The target is a Listeria protein containing a bacterial toxin 35 domain, and the sequence used here may be just one domain of it.

Target sequence: MRKKHDWNSITDGSWGQVRNLINRTMRNGKESAYGSARQKTMKYGKRTIVVTFKRVEGKIRISDAWVKTK

Starting design, a 79-residue minibinder: SREDEDNRATAYALFRMFVRNSGEMPEAEKRDALSAIFDAIVGVNPSLAADREKYMRELTRAASSGRALLAVIESLLSQ

Computed backbone of the complex, before any changes:
Amino acid sequence: MRKKHDWNSITDGSWGQVRNLINRTMRNGKESAYGSARQKTMKYGKRTIVVTFKRVEGKIRISDAWVKTK
Amino acid sequence: SREDEDNRATAYALFRMFVRNSGEMPEAEKRDALSAIFDAIVGVNPSLAADREKYMRELTRAASSGRALLAVIESLLSQ
């Protein structure tokens, strides 16, 4: 996972907001390829949230989640 | 359901983020992180919400070891 500090650029520092944003990104984000895996990307304010994952036996396994720096 | 799968996946993601960051994390932030993990677990198993204080104590007790914390998380997800 990316450093918690990057999440603080778009949250109040709370892990509850990180959880909510990960869930929202998986629900509302645009899906595309990320190497051999998949990613969901979602704009949030002036930043972009990225969540990477694979589908394993029909289930989602999130690999990483971060806030893109510019 | 899809929502259950998303909450399960999020619980594991938050767990991994916790393990990577916990070494320098203040206690209040650790409680916040464990609370967020529990909320994701409740998204999978809503009946656990009634015993939140009990499970928060179990998670807190296990949090000094990534292996122990994972075992508690998996137990709660399988309820």
């Amino acid at each position: 996972m990316r450093k918690k500090h990057d999440w603080n650029s778009i949250t109040d520092g709370s892990w509850g907001q990180v959880r909510n944003l990960i869930n929202r990104t998986m629900r509302n984000g645009k899906e595309s390829a990320y190497g051999s895996a998949r990613q969901k990307t979602m704009k949030y304010g002036k930043r972009t949230i990225v969540v990477t994952f694979k589908r394993v036996e029909g289930k989602i396994r999130i690999s990483d989640a971060w806030v893109k720096t510019k | 359901s899809r929502e259950d799968e998303d909450n399960r996946a999020t619980a594991y993601a938050l767990f991994r983020m916790f393990v990577r960051n916990s070494g320098e994390m203040p206690e209040a932030e650790k409680r916040d992180a464990l609370s967020a993990i529990f909320d994701a677990i409740v998204g999978v198993n809503p009946s656990l919400a009634a015993d939140r204080e009990k499970y928060m104590r179990e998670l807190t007790r296990a949090a000094s070891s990534g292996r122990a914390l994972l075992a508690v998380i998996e137990s709660l997800l399988s309820q």

The target's site has a helical part, including K4, W7, W15, R19, I22, N23 and M26, and a strand part, including R55 and K59 through A65. The binder meets it mainly with its first two helices. Every structure and outcome here is computed rather than measured, with binding judged from the modelled interfaces. Each candidate carries substitutions in the reference, meaning the best binder design so far, and is compared with it.

## Position 18

Q: What does F18E do to the starting design?

A: It is predicted to bind far worse. F18, in helix 1, rests against target W15, whereas the glutamate variant cannot be placed reliably on the target. A charged group is probably a poor substitute for an aromatic ring beside tryptophan.

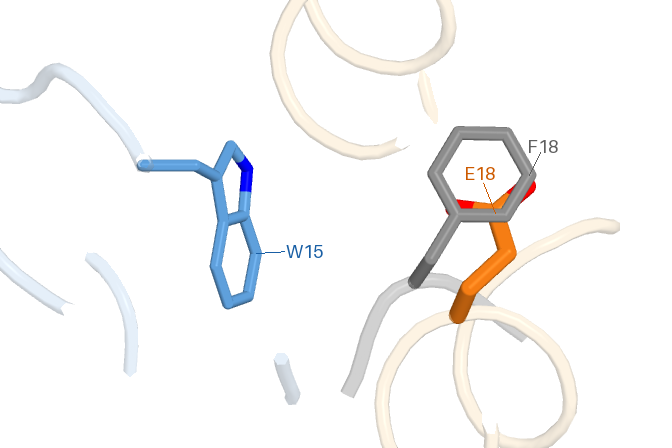
F18E beside target W15, with the old side chain in gray, the new one in orange and the target in blue. These views use one predicted model apiece and draw its polar contacts as dashes; the text counts only contacts that most of the models share.

## Positions 5, 33 and 39

Q: How does E5P/A33W/D39Q fare?

A: A much weaker binder is expected, with no dependable binding geometry. In the reference, E5 grazes target G58 and K59, A33 meets target W15, and D39 lies against target R19. Proline may disturb helix 1 and tryptophan may crowd target W15, but their effects cannot be separated.

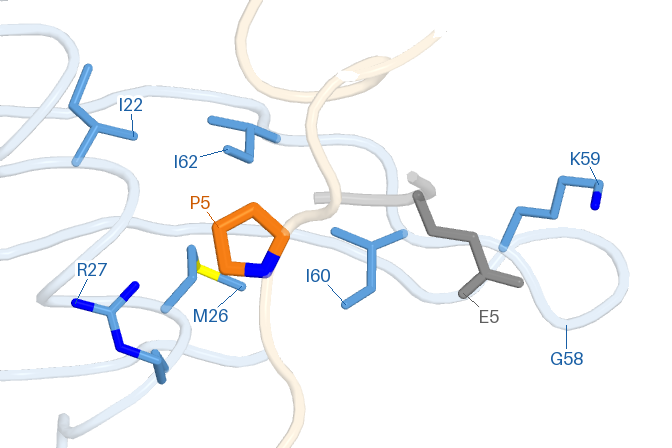
E5P overlaid on the reference pose, near target G58, K59 and I60.

## Positions 5, 14 and 39

Q: What about E5R/L14F/D39N?

A: The combination is predicted to be very damaging, and its placement is uncertain. L14 and D39 both lie against target R19 in the reference. Losing negative charge near target R19 and K59 could be responsible, as could the bulkier ring at binder position 14.

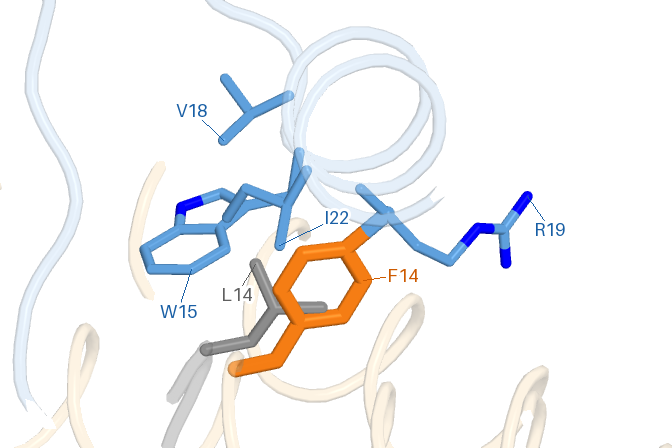
L14F among target W15, V18, R19 and I22.

## Position 40

Q: What follows from A40S in helix 2?

A: This candidate is predicted to bind better and becomes the reference. Alanine hardly reaches target R19, while serine hydrogen-bonds to it, as binder N7 now does too. Giving the arginine polar partners plausibly explains the gain.

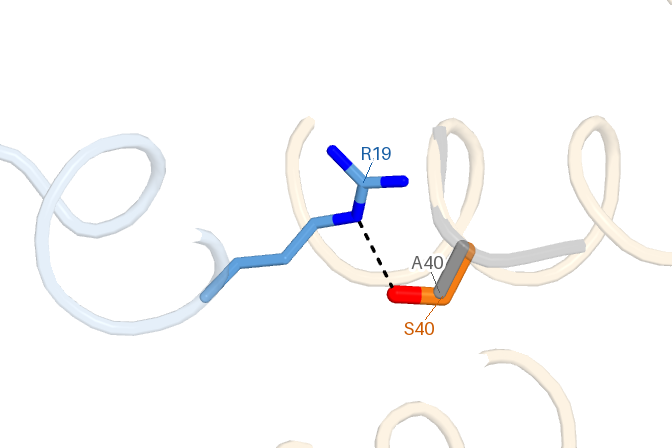
A40S next to target R19.

## Position 9

Q: How does A9W compare?

A: It is expected to be a far weaker binder. A9 sits against target I60 and I62. Tryptophan contacts target R61 and I62 and hydrogen-bonds to the I60 backbone, while binder R16 gains a bond to the target S63 backbone. However, binder T10 and A13 lose their packing against target N23 and I62, respectively, suggesting that the large ring unseats helix 1.

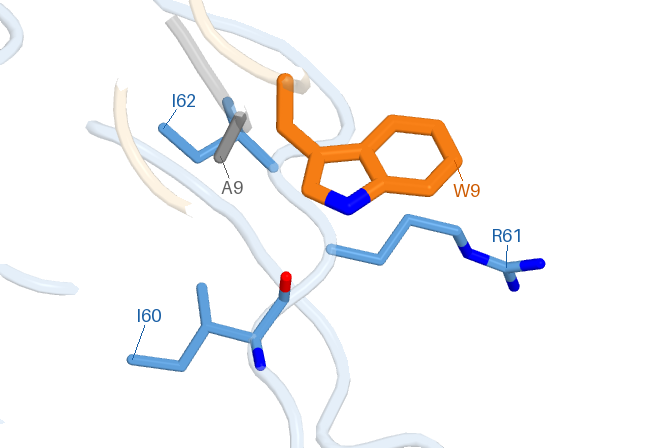
A9W with target I60, R61 and I62.

## Positions 17, 33 and 40

Q: What happens with M17Q/A33V/S40A?

A: The set is predicted to be advantageous, and all three substitutions enter the reference. M17 touches target M1, W15 and V18. Glutamine keeps the W15 contact and hydrogen-bonds to target W7, D64 and the A65 backbone, its amide able both to donate and to accept.

V33 lies against target W15 as alanine did, and S40A gives up the bond to target R19. Elsewhere, binder E5 gains a salt bridge to target R55. The glutamine network is a likely contributor, though this candidate alone cannot show that.

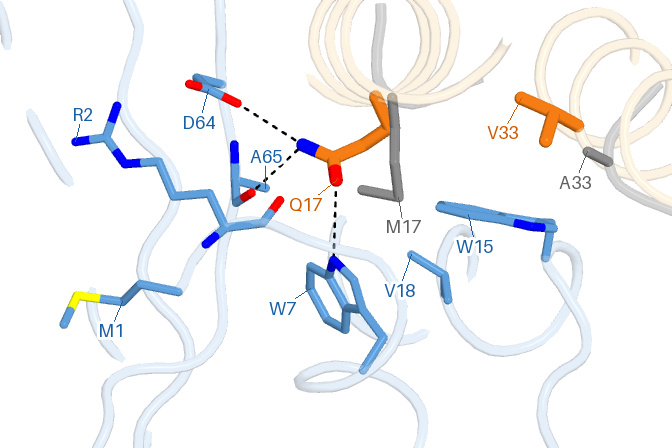
M17Q and A33V with target residues including W7, W15, D64 and A65.

## Position 14

Q: What is the effect of L14Q?

A: Predicted binding is far worse, and no convincing complex emerges. L14 nestles among target W15, R19 and I22. That patch seems to need a hydrophobic partner, and an amide there may shed water without finding compensating hydrogen bonds.

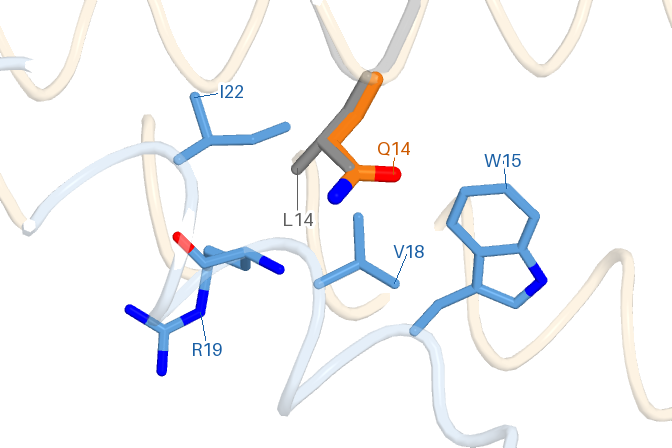
L14Q overlaid on the reference pose, with target W15, V18, R19 and I22.

## Position 21

Q: How does N21G fare?

A: It is predicted to be tolerated, but the reference keeps N21. The asparagine only brushes target R2, K3 and K4, and glycine has no lasting contact, so this side chain probably contributes little. Binder M25 and E29 also lose packing against target W15, without evident cost.

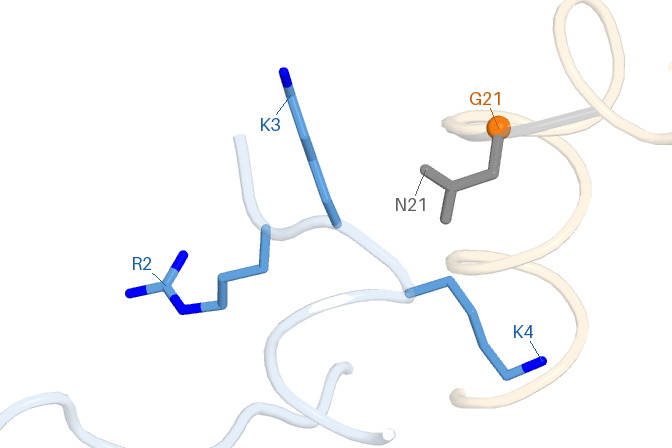
N21G near target R2, K3 and K4.

## Alanine at position 33

Q: What does the reversal V33A do?

A: Predicted binding is about the same, and V33 stays. Both side chains touch target W15, and the variant adds contacts from binder L14 to target V18 and binder N21 to target K4. Because this candidate differs from the start only by M17Q, it points to the glutamine as the main source of the predicted gain.

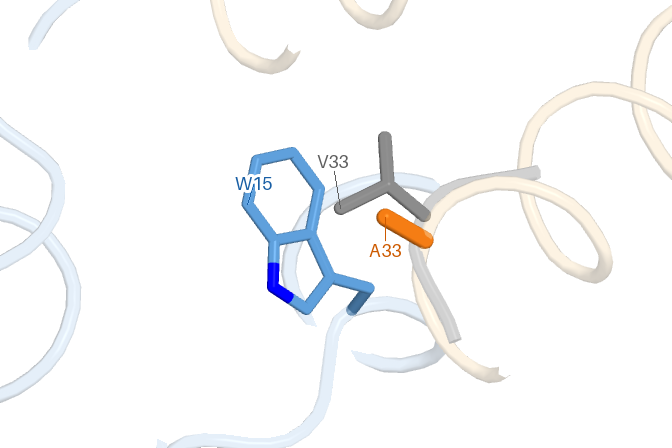
V33A beside target W15.

## Methionine at position 33

Q: And the longer side chain of V33M?

A: A binder of similar strength is expected, leaving the reference unchanged. Methionine also lies against target W15, although binder E29 loses its packing there. The position appears to accept small or flexible nonpolar side chains about equally.

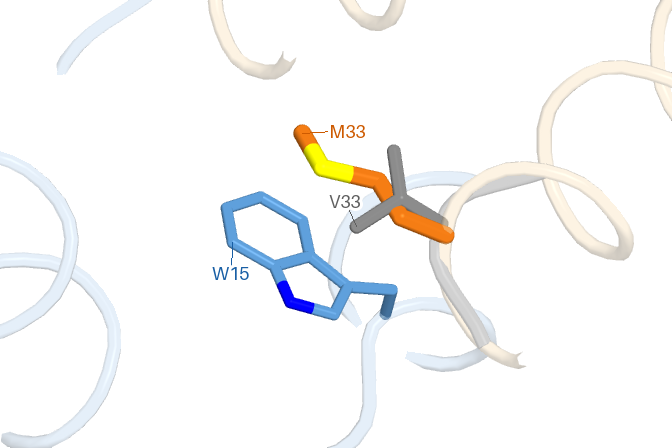
V33M beside target W15.

## Positions 10, 16 and 29

Q: What comes of T10E/R16Y/E29Q?

A: This candidate is predicted to bind far worse and has no reliable placement. In the reference, T10 fits against target R19 and I22 and hydrogen-bonds to target N23, R16 touches target D64, and E29 pairs with target K4. Crowding at position 10 or losing either complementary charge could explain the result.

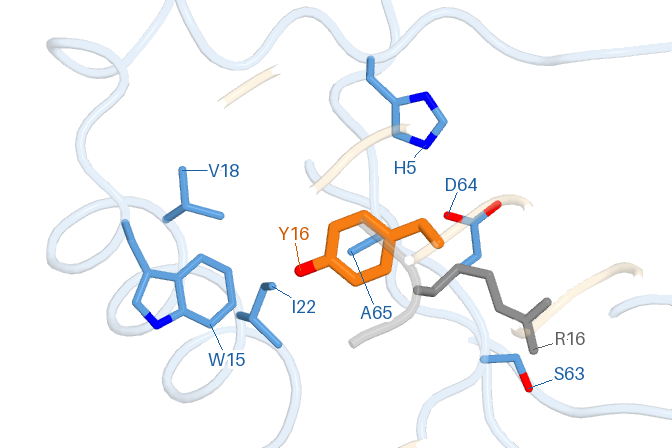
R16Y with target residues including S63, D64 and A65.

## Positions 5, 8 and 12

Q: How does E5V/R8M/Y12D compare?

A: It is predicted to be severely damaging, leaving the binding geometry unresolved. R8M removes a positive charge near target K59, which might seem helpful. But valine cannot keep E5's salt bridge to target R55, and aspartate lacks the broad ring that Y12 lays across target I60, R61 and S63. No single substitution can be blamed.

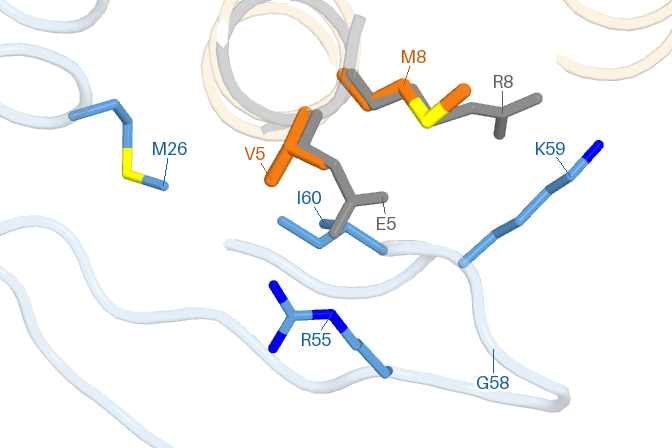
E5V and R8M overlaid on the reference pose, near target R55, K59 and I60.

## Positions 7, 17 and 40

Q: What does N7W/Q17H/A40S do?

A: A much weaker binder is expected, and it sits differently on the target. Tryptophan at binder position 7 leans on target R19 and N23 in place of a hydrogen bond to N23. H17 touches target M1 and W15 but lacks glutamine's hydrogen bonds, and S40 now scarcely reaches target R19, so its earlier bond evidently depends on context.

Binder E3 gains a salt bridge to target R27, while binder E5 loses its bridge to target R55. The lost polar contacts may together outweigh the new ones.

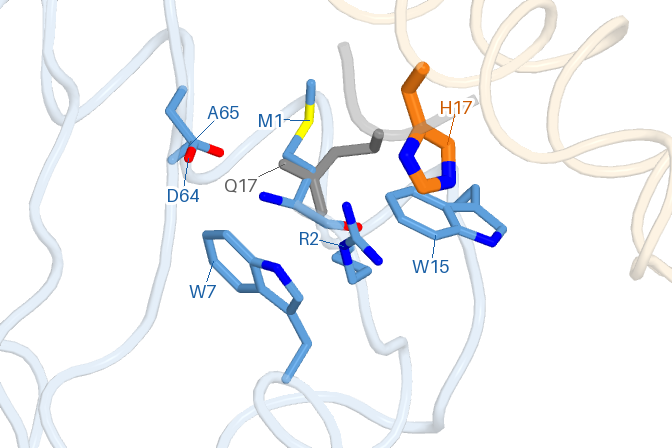
Q17H with target M1, W7, W15, D64 and A65.

## Position 16

Q: What about R16N?

A: The substitution is predicted to be tolerated, though it is not carried forward. Arginine rests against target D64, whereas asparagine hydrogen-bonds to the backbone of target S63. One modest contact seems to stand in for another.

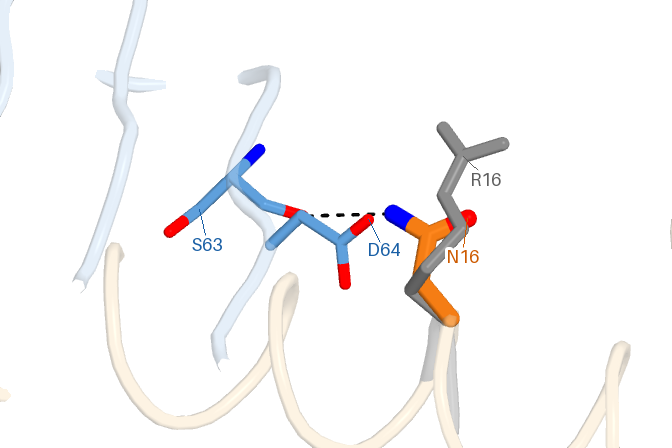
R16N beside target S63 and D64.

## Positions 9, 29 and 74

Q: How does A9I/E29Y/E74N fare?

A: Far worse binding is predicted, with no trustworthy complex. A9 fits against target M26 and I60, where isoleucine may be too large. The other substitutions remove the charges behind two salt bridges, from E29 to target K4 and from E74, in helix 4, to target R61. Any of these could matter.

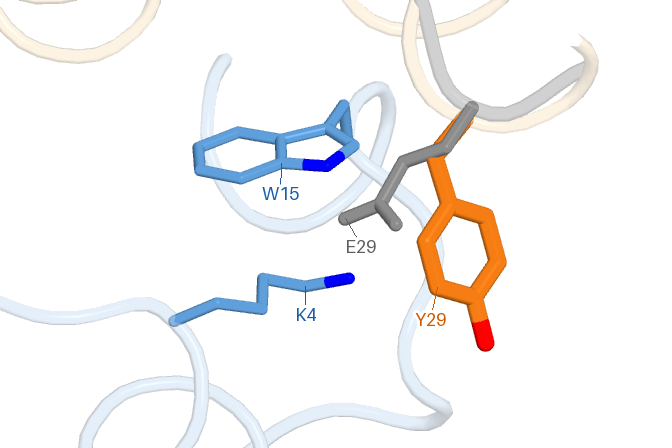
E29Y from the triple substitution, overlaid on the reference pose with target K4 and W15.

## Position 29

Q: What does E29Y do alone?

A: It is predicted to bind far worse, again without a reliable placement. E29 forms a salt bridge with target K4 and both touches and hydrogen-bonds to target W15. Neutral, bulky tyrosine probably cannot reproduce that arrangement. This could account for the preceding result, though it does not show that A9I or E74N is harmless.

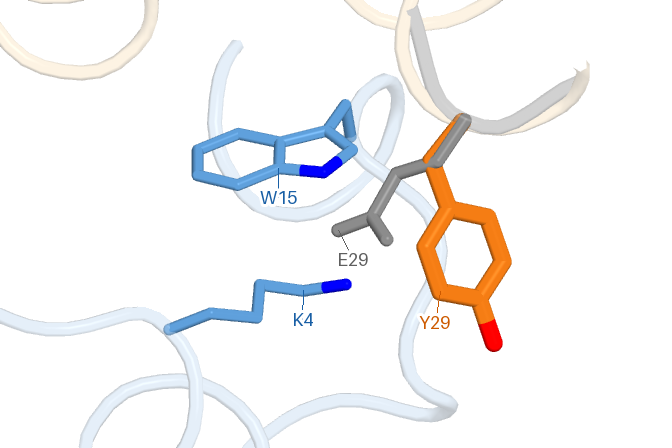
E29Y alone, overlaid on the reference pose with target K4 and W15.

## What the target wants

The best design overall is the start with M17Q/A33V, and it is predicted to bind far better than the starting design.

Final sequence: SREDEDNRATAYALFRQFVRNSGEMPEAEKRDVLSAIFDAIVGVNPSLAADREKYMRELTRAASSGRALLAVIESLLSQ

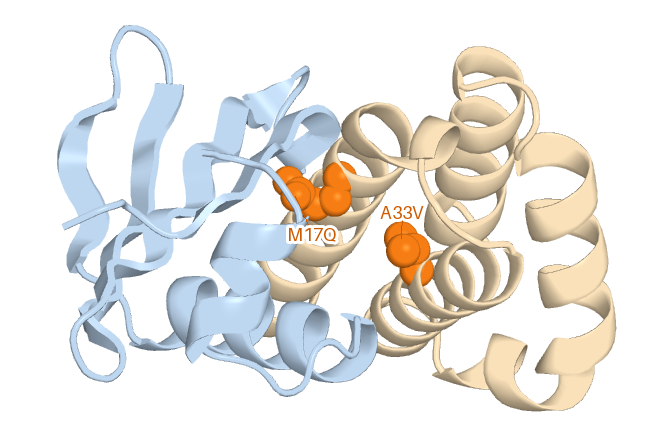
The final complex, with the target in pale blue, the binder in pale orange and the M17Q/A33V side chains as orange spheres.

The predictions favor a binder that surrounds target W15 with nonpolar side chains while satisfying nearby polar groups. The clearest preferences are glutamine at 17 for target W7, D64 and A65, glutamate at 29 for target K4 and W15, hydrophobic L14 and F18, and a small residue at 9. Binder E5, N7, T10, Y12 and E74 also make modelled contacts, but their importance is suggested only by combined substitutions.

There is more freedom at binder positions 16, 21 and 33, and serine at 40 helps in one setting without being required. The predictions argue against polar replacements at 14 or 18, bulk at 9, and trading the charge at 29 for an aromatic ring.